# Nanobody design against a phage protein

The target is a phage protein of bacterial origin, possibly a single domain of a larger chain.

Target sequence: MSTPKTFRKKPVEIQAMRLVGDNGRIHAVYKWVEENTQGSFDPMAAQIPASGVSIDPATGYMLIATLEGVMQAKPGDWIIRGVQGEFYPCKPDIFEATYDEVSA

Starting nanobody (VHH): QVKLEESGGGLVQAGGSLRLSCAASGRTDSNFIMGWFRQTPGKERELVAAIVLFIDRTHYADSVKGRFTISRDNAKSTVYLQMNSLKPEDTAVYYCAAIRFWGEPDYWGPGTQVTVSS

Modelled complex:
């Protein structure tokens, strides 16, 4: 009977911005994702791009298009740019348990 | 605090037009989304049209694309819904909504009836 093997994650650095504060800070996060993906998309369109950013007009939540689908980011979430350049949201408690800020 | 008041509803024949207005009073400079929803009895409110202000983008339900146009007059703190080529299925109570910073708190108007007859 096979048993699980134990692995250790390779150390990596990522970039992230947190979705907190006023509309100006939220707009800065939006622009960061927009400029580094396929851009803004219509979340109700039949075809969704492989990467991109949008705002859900019914709720105001930020939407991140990924190869696995559209992910919702809520107030307080972190937006992460992963090691392959992909963007995705991360809950704040998971982010804080997983990452430390790299000081200059 | 934001207060919203709709106007412009009424009775119109199919193929006709109406223009809804939503006057916003109070603090409106931090509004995130301004939009229109509609509701028929026994159903949930559905999004009709919205402006996502800080990215200057509009969105329309598929059922109204090409017929309805949302617009804003920043000087008057007023949002409009121009409804052309109206159909009986557009009959509903139309609500103006202001979604402030990020889901809390949202503000809703009392609604205005639109009735489209054959």
């Amino acid at each position: 009977m096979s048993t699980p093997k134990t692995f250790r994650k390779k150390p990596v650095e990522i970039q992230a911005m947190r979705l907190v504060g006023d509309n100006g800070r939220i707009h800065a996060v939006y622009k960061w994702v927009e400029e580094n993906t396929q851009g803004s998309f219509d979340p109700m369109a039949a075809q969704i791009p492989a990467s991109g950013v949008s705002i859900d007009p019914a709720t105001g939540y930020m939407l991140i298009a990924t190869l696995e689908g559209v992910m919702q980011a809520k107030p307080g979430d972190w937006i992460i740019r992963g090691v392959q350049g992909e963007f995705y949201p991360c809950k704040p408690d998971i982010f804080e348990a997983t990452y430390d800020e790299v000081s200059a | 605090q934001v207060k919203l008041e709709e106007s412009g509803g009424g009775l119109v024949q199919a193929g006709g037009s109406l223009r809804l207005s939503c006057a916003a009073s109070g603090r409106t400079d931090s509004n995130f989304i301004m939009g229109w929803f509609r509701q028929t009895p026994g159903k949930e409110r559905e999004l009709v049209a919205a402006i996502v202000l800080f990215i200057d983008r509009t969105h329309y339900a598929d059922s109204v694309k090409g017929r309805f146009t949302i617009s804003r007059d920043n000087a008057k703190s007023t949002v409009y819904l121009q409804m052309n080529s109206l159909k009986p299925e557009d009959t509903a109570v139309y609500y103006c909504a202001a979604i402030r910073f990020w889901g809390e708190p949202d503000y809703w108007g009392p609604g205005t009836q639109v009735t489209v007859s054959s």

The site combines a helix bearing N23, I26, H27 and Y30 with the stretch from I55 to M62, which turns through P57, A58, T59 and G60. Loops around M44 and P75 flank it. Both chains are numbered sequentially, without an antibody numbering scheme.

All structures and binding effects described here come from computation, and none has been measured. Each step is compared with the parent sequence, the best design up to that point.

## 1. N31H/I55F

With N31H/I55F, the modelled interface deteriorates sharply. In the starting nanobody, N31 in CDR1 grazes target N23, and I55 in CDR2 rests against target Y30. Both positions gain a ring, but the variant has no reliable placement on the target, so the cause cannot be traced. The parent sequence stays.

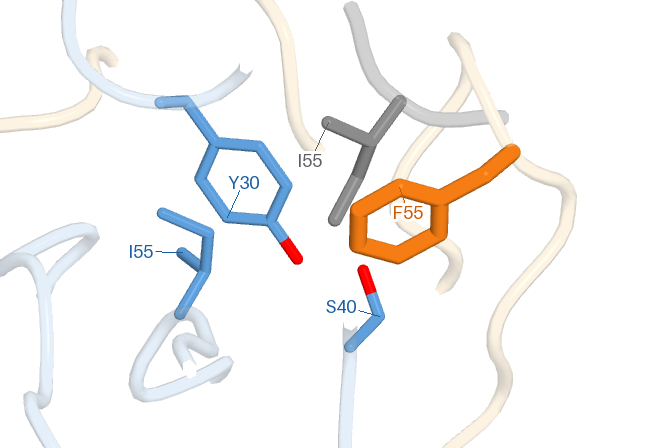
Binder change I55F near target Y30, S40 and I55, with the old side chain gray, the new one orange and target residues blue. Only one of the repeated predictions is pictured each time, with dashes for its possible hydrogen bonds; a bond that most other predictions lack is treated as absent in the text.

## 2. V52F/G103L

V52F/G103L comes out far behind in the prediction and is dropped. Binder V52 in CDR2 lies against target I55, while G103 in CDR3 just reaches target T59. Added bulk could crowd either spot, though the variant's binding mode is too uncertain to confirm this.

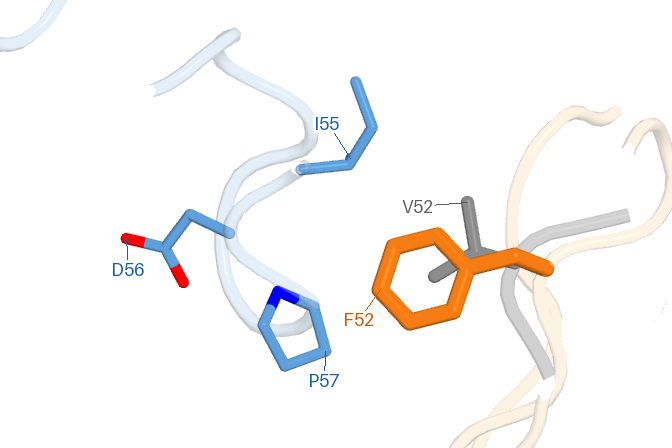
V52F laid onto the earlier design's pose, near target I55, D56 and P57.

## 3. F54N/I99L/F101Y

Predicted affinity is much lower for F54N/I99L/F101Y, which is discarded. In the parent, binder F54 covers target H27, Y30 and I55, I99 skims the target's 57–59 turn, and F101 meets target I26. Trading the F54 ring for a small polar amide is a plausible cost, but no dependable complex emerges and the changes cannot be separated.

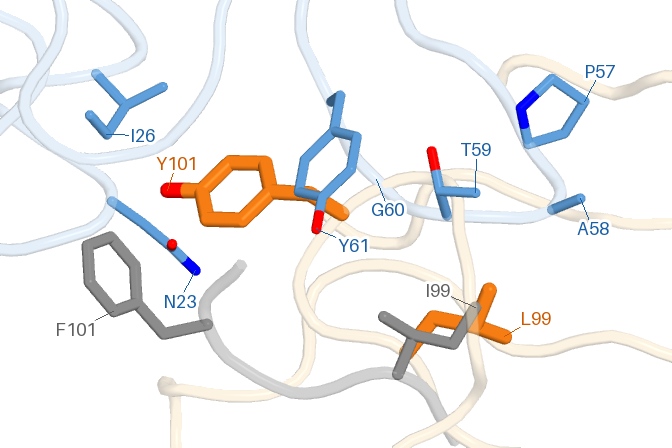
F101Y and I99L laid onto the earlier design's pose, near target I26 and P57 to Y61.

## 4. F32I/I33L/F101L

F32I/I33L/F101L leaves predicted affinity about level, and the parent is kept. Binder F32 touches target N23, I26, I55 and G60, of which the smaller isoleucine retains only G60. Binder L33 still meets target P57, and L101 adds target Y61 and P75 to the I26 contact. The backbone hydrogen bond to target N23 passes from binder S30 to D29. Gains and losses may cancel.

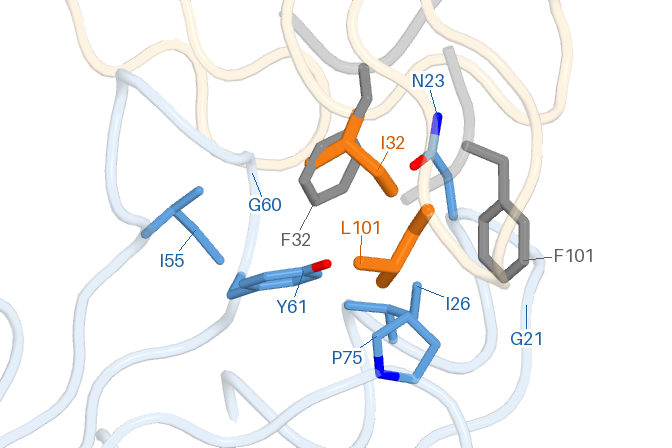
F101L and F32I among target N23, I26, I55, G60, Y61 and P75.

## 5. I99S

The modelled interface is essentially no better or worse with I99S, which is not adopted. Serine gives up the faint contact of binder I99 with the target turn, and binder I33 and F101 lose their packing on target P57 and I26. In apparent compensation, the backbones of binder R100 and E104 hydrogen-bond to target N23 and T59, and binder W102 reaches target A73.

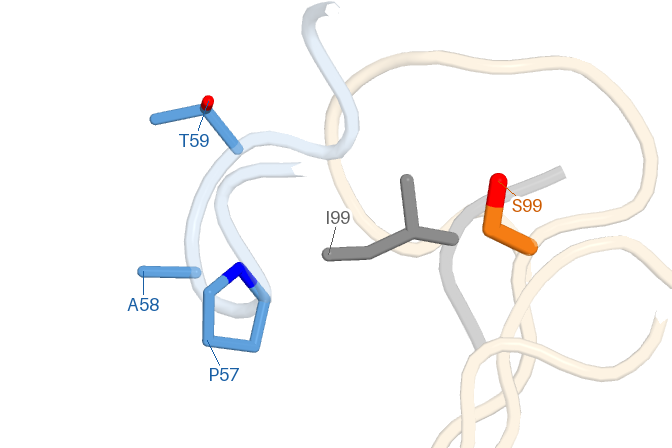
I99S beside target P57, A58 and T59.

## 6. N31H/F101L/P105G

The modelled interface improves with N31H/F101L/P105G, which becomes the parent sequence. Binder H31 settles against target N23, which asparagine only grazed, and L101 lies on target I55 where phenylalanine met I26. Binder G105, like the proline it replaces, has no lasting target contact but may loosen CDR3.

Framework F37 and L47 gain target A58 and M44, and binder H59 hydrogen-bonds to target D42. Meanwhile binder S30 loses its bond to target N23, and F32 leaves N23 and I26. This broad rearrangement cannot be credited to any one change.

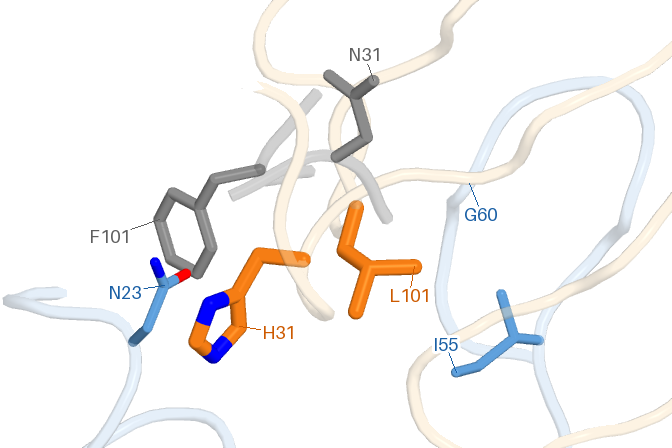
F101L and N31H near target N23, I55 and G60, with the old binder laid onto the new pose.

## 7. I33V/I55V/G103V

I33V/I55V/G103V is expected to reduce affinity and is set aside. Binder V33 keeps target P57, and V55 sits closer against target Y30, but V103 loses glycine's light touch on target T59 to Y61. Binder F37, V52 and L101 also come away from target A58, P57 and I55, respectively. This thinner hydrophobic packing may explain the decline.

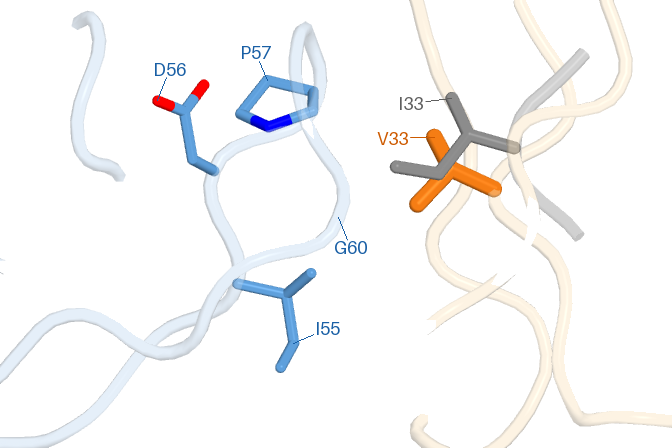
I33V near target I55, D56, P57 and G60.

## 8. G103L

G103L alone falls behind the parent in the prediction and is not kept. The leucine leaves the target's 59–61 stretch and only brushes N23. Binder W102 loses its hydrogen bond to target N23, and V52 loses target P57. Leucine seems to disturb the loop while offering no polar group to replace the lost bond.

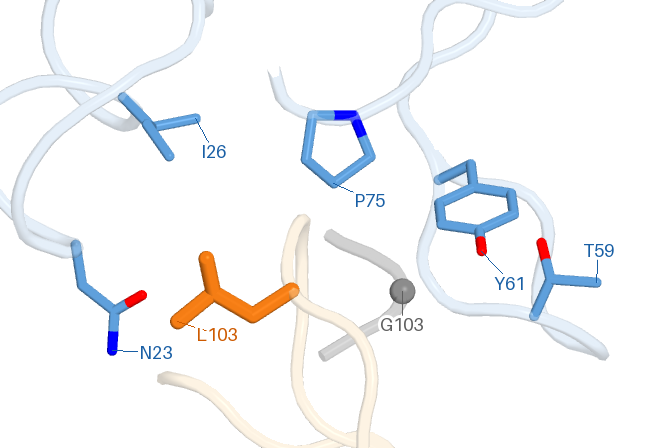
G103L among target N23, I26, T59, Y61 and P75.

## 9. E104S

E104S makes little difference to predicted affinity, so the parent stands. Binder E104 in CDR3 only skims target I26, and serine makes no stable contact, while binder H31 gains a hydrogen bond to target N23. The glutamate appears to contribute little in this parent.

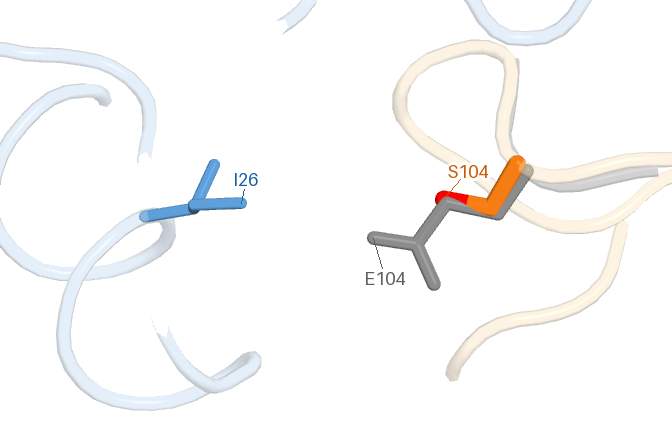
E104S beside target I26.

## 10. R57V/R100Q

Predicted affinity is lower with R57V/R100Q, and the pair is dropped. Binder R57 in CDR2 loosely borders target S40 to D42, whereas valine packs against target P43 and P57. Binder position 100 shifts its faint contact from target T59 and G60 to N23. Binder I55 gains target I55, but the H59 bond to target D42 disappears, as does framework packing on target P57 and A58. Removing positive charge near an aspartate may contribute.

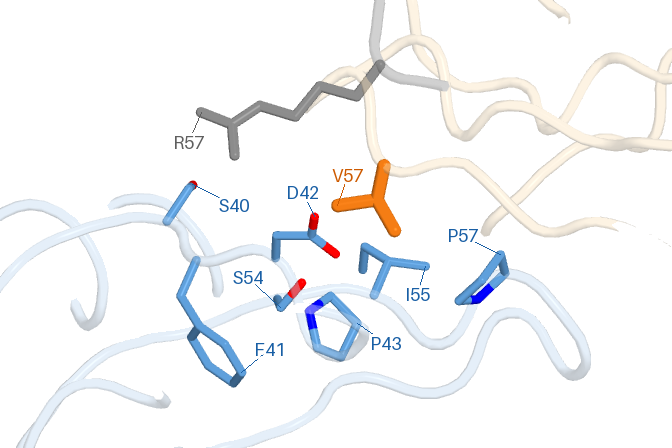
R57V near target S40 to P43, I55 and P57.

## 11. H31L/V52I/L101Y

The modelled interface deteriorates with H31L/V52I/L101Y, leaving the parent in place. Binder L31 hardly reaches target N23, I52 keeps valine's contacts, and Y101 leaves hydrophobic target I55 for acidic D22. Binder S30 and F32 recover some starting contacts, but that apparently fails to offset the loss of framework packing on target A58 and M44 and of the W102 bond to target N23.

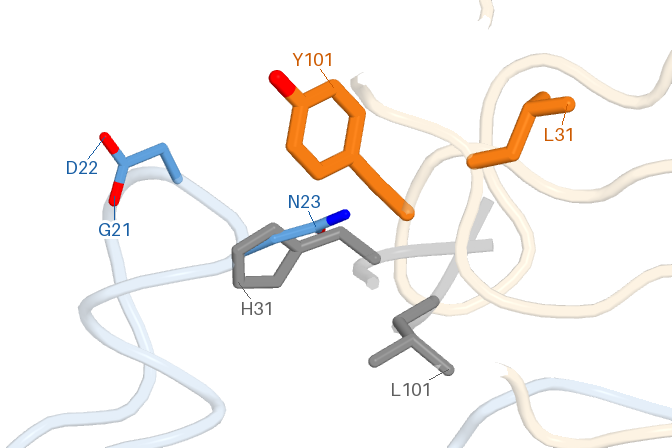
L101Y and H31L near target G21, D22 and N23, with the old binder laid onto the new pose.

## 12. I33R

I33R is expected to reduce affinity and is not carried forward. The CDR1 arginine keeps isoleucine's contact with target P57, adds T59 and hydrogen-bonds to the backbone of P57 and A58. However, the nanobody shifts: its H31 engages target H27, while F37 and L47 lose target A58, M44 and P57. The new bonds seem not to repay the lost framework packing.

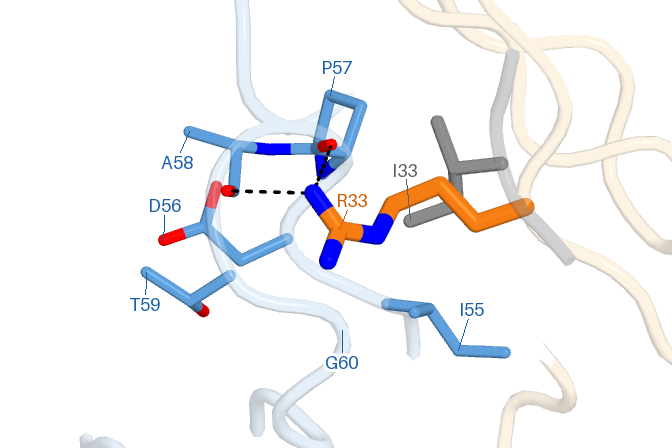
I33R beside the target stretch from I55 to G60.

## 13. L101I/G103P

L101I/G103P comes out behind in the prediction and is discarded. Binder position 101 moves from target I55 to G60, and P103 has no lasting contact. Binder W102 gives up its bond to target N23 and meets G21 and P75, while F37 and V52 lose the target turn. A branched isoleucine and a rigid proline may together reshape CDR3 unfavorably.

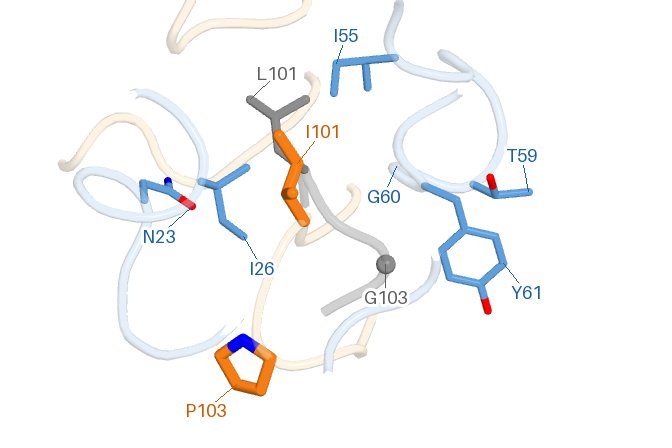
L101I and G103P near target N23, I26, I55 and T59 to Y61.

## 14. H31Q

With H31Q, predicted affinity is lower, so histidine stays. Glutamine makes only glancing contact with target N23, and binder L101 loses target I55. The flat histidine ring probably fits against N23 better than a flexible amide, and may indirectly steady CDR3.

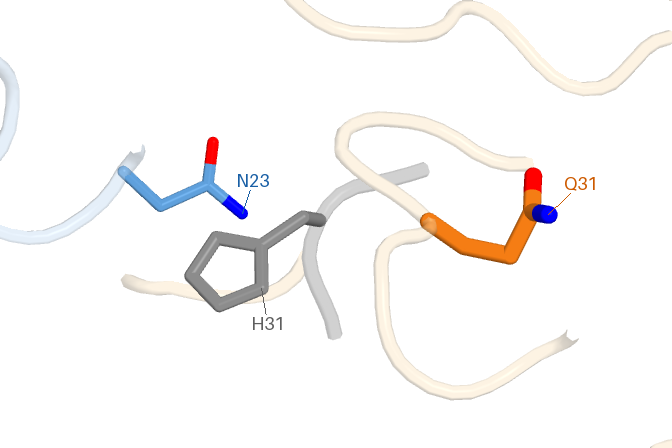
H31Q beside target N23.

## 15. I55F/D106S

I55F/D106S is expected to enhance affinity and becomes the parent sequence. Binder I55 only grazes target Y30 in the previous parent, whereas phenylalanine spans target Y30 and I55, an aromatic and hydrophobic patch suited to a ring. Binder V52 loses target I55 and P57, and G103 gains a backbone hydrogen bond with target G60. Binder position 106 has no stable contact before or after, though an indirect effect is possible.

H31 and F55 also occur together in step 1, so their predicted value evidently depends on the surrounding sequence.

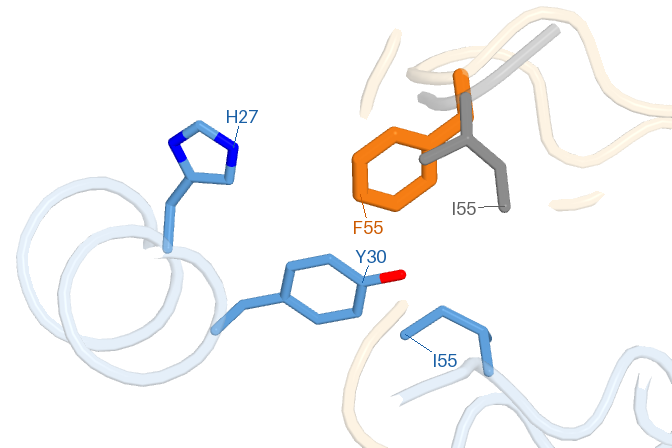
I55F near target H27, Y30 and I55.

## 16. G103R

G103R comes out ahead in the prediction and is adopted. Glycine's backbone bond with target G60 gives way to arginine hydrogen bonds with target N23 and the G21 backbone. Binder W102 now packs against N23 instead of bonding to it, and binder E104 both packs against and bonds to target Y61. Unlike leucine in step 8, arginine has the length and hydrogen-bond donors to use this polar edge, although the parents differ.

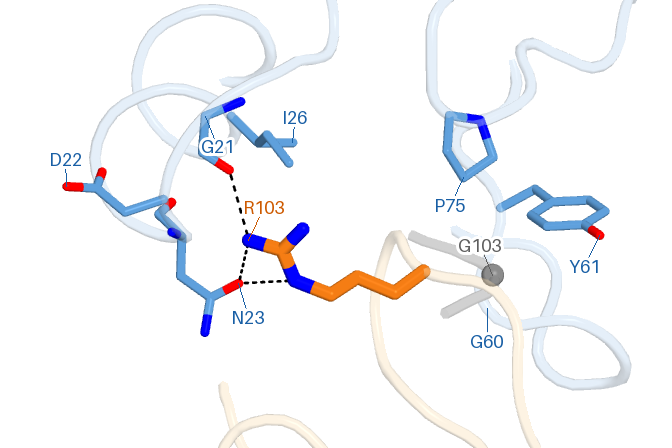
G103R near target G21, D22, N23, G60 and Y61.

## 17. T28I/V52I/R103G

Predicted affinity holds roughly steady with T28I/V52I/R103G, and the parent is retained. Binder position 28 stays clear of the target, I52 reaches target I55 where valine does not, and G103 returns to its backbone bond with target G60. The arginine bonds and the binder E104 contacts with target Y61 vanish. New packing by binder I52, L47 on target A58 and E104 on target P75 may compensate.

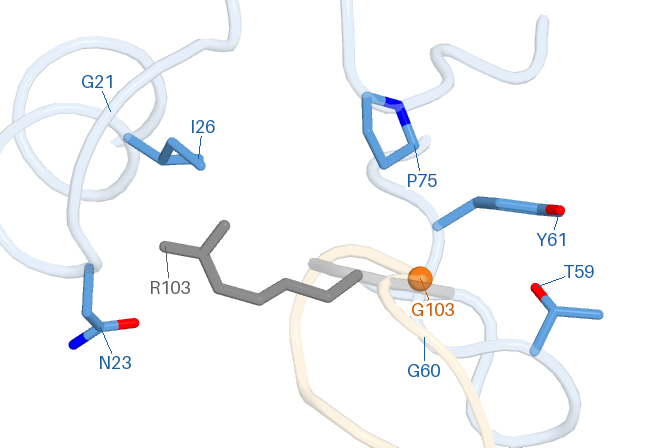
R103G near target G21, N23, G60, Y61 and P75.

## 18. R57K

R57K finishes about even in the prediction and is not taken up. Binder R57 now hydrogen-bonds to target Y30 and S40, while lysine only brushes S40. The contacts do not explain the tie, though the retained positive charge may matter more than those bonds.

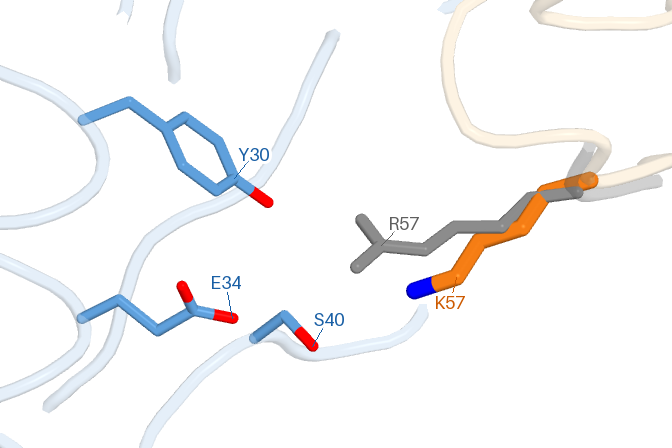
R57K near target Y30, E34 and S40.

## The resulting design

The best design comes from step 16 and carries N31H/I55F/F101L/G103R/P105G/D106S. Its predicted affinity is far higher than that of the starting nanobody, and its interface is modelled with confidence.

Final sequence: QVKLEESGGGLVQAGGSLRLSCAASGRTDSHFIMGWFRQTPGKERELVAAIVLFFDRTHYADSVKGRFTISRDNAKSTVYLQMNSLKPEDTAVYYCAAIRLWREGSYWGPGTQVTVSS

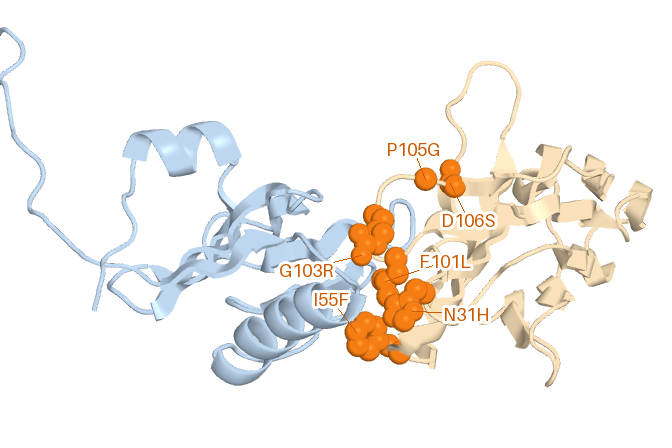
The whole final complex, with the target pale blue, the binder pale orange and side chains that differ from the start as orange spheres.

## What this target wants

The predictions favor a hydrophobic center with polar edges. Binder aromatics F54, F55 and W102 cover target I26, H27, Y30 and I55, with L101 also on I55. Binder I33, I99 and framework F37 and L47 enclose the target's 57–59 turn, although I99 can become serine in the starting design at little predicted cost.

At one edge, the models favor histidine at binder 31 against target N23, and a long hydrogen-bond donor such as R103 for target G21 and N23. Binder W102 pairs its backbone with target G60, and E104 engages target Y61. At the other edge, binder H59 bonds to target D42 and packs on P43, M44 and P57, while binder 57 accepts either arginine or lysine.

The predictions disfavor arginine at binder 33, glutamine at 31 and leucine at 103. Valine or proline at 103, tyrosine at 101, phenylalanine at 52 and asparagine at 54 are suspect, but appear only in combinations. Above all, the models favor preserving framework packing on target M44, P57 and A58, since variants that lose it tend to fall behind even when they gain contacts elsewhere.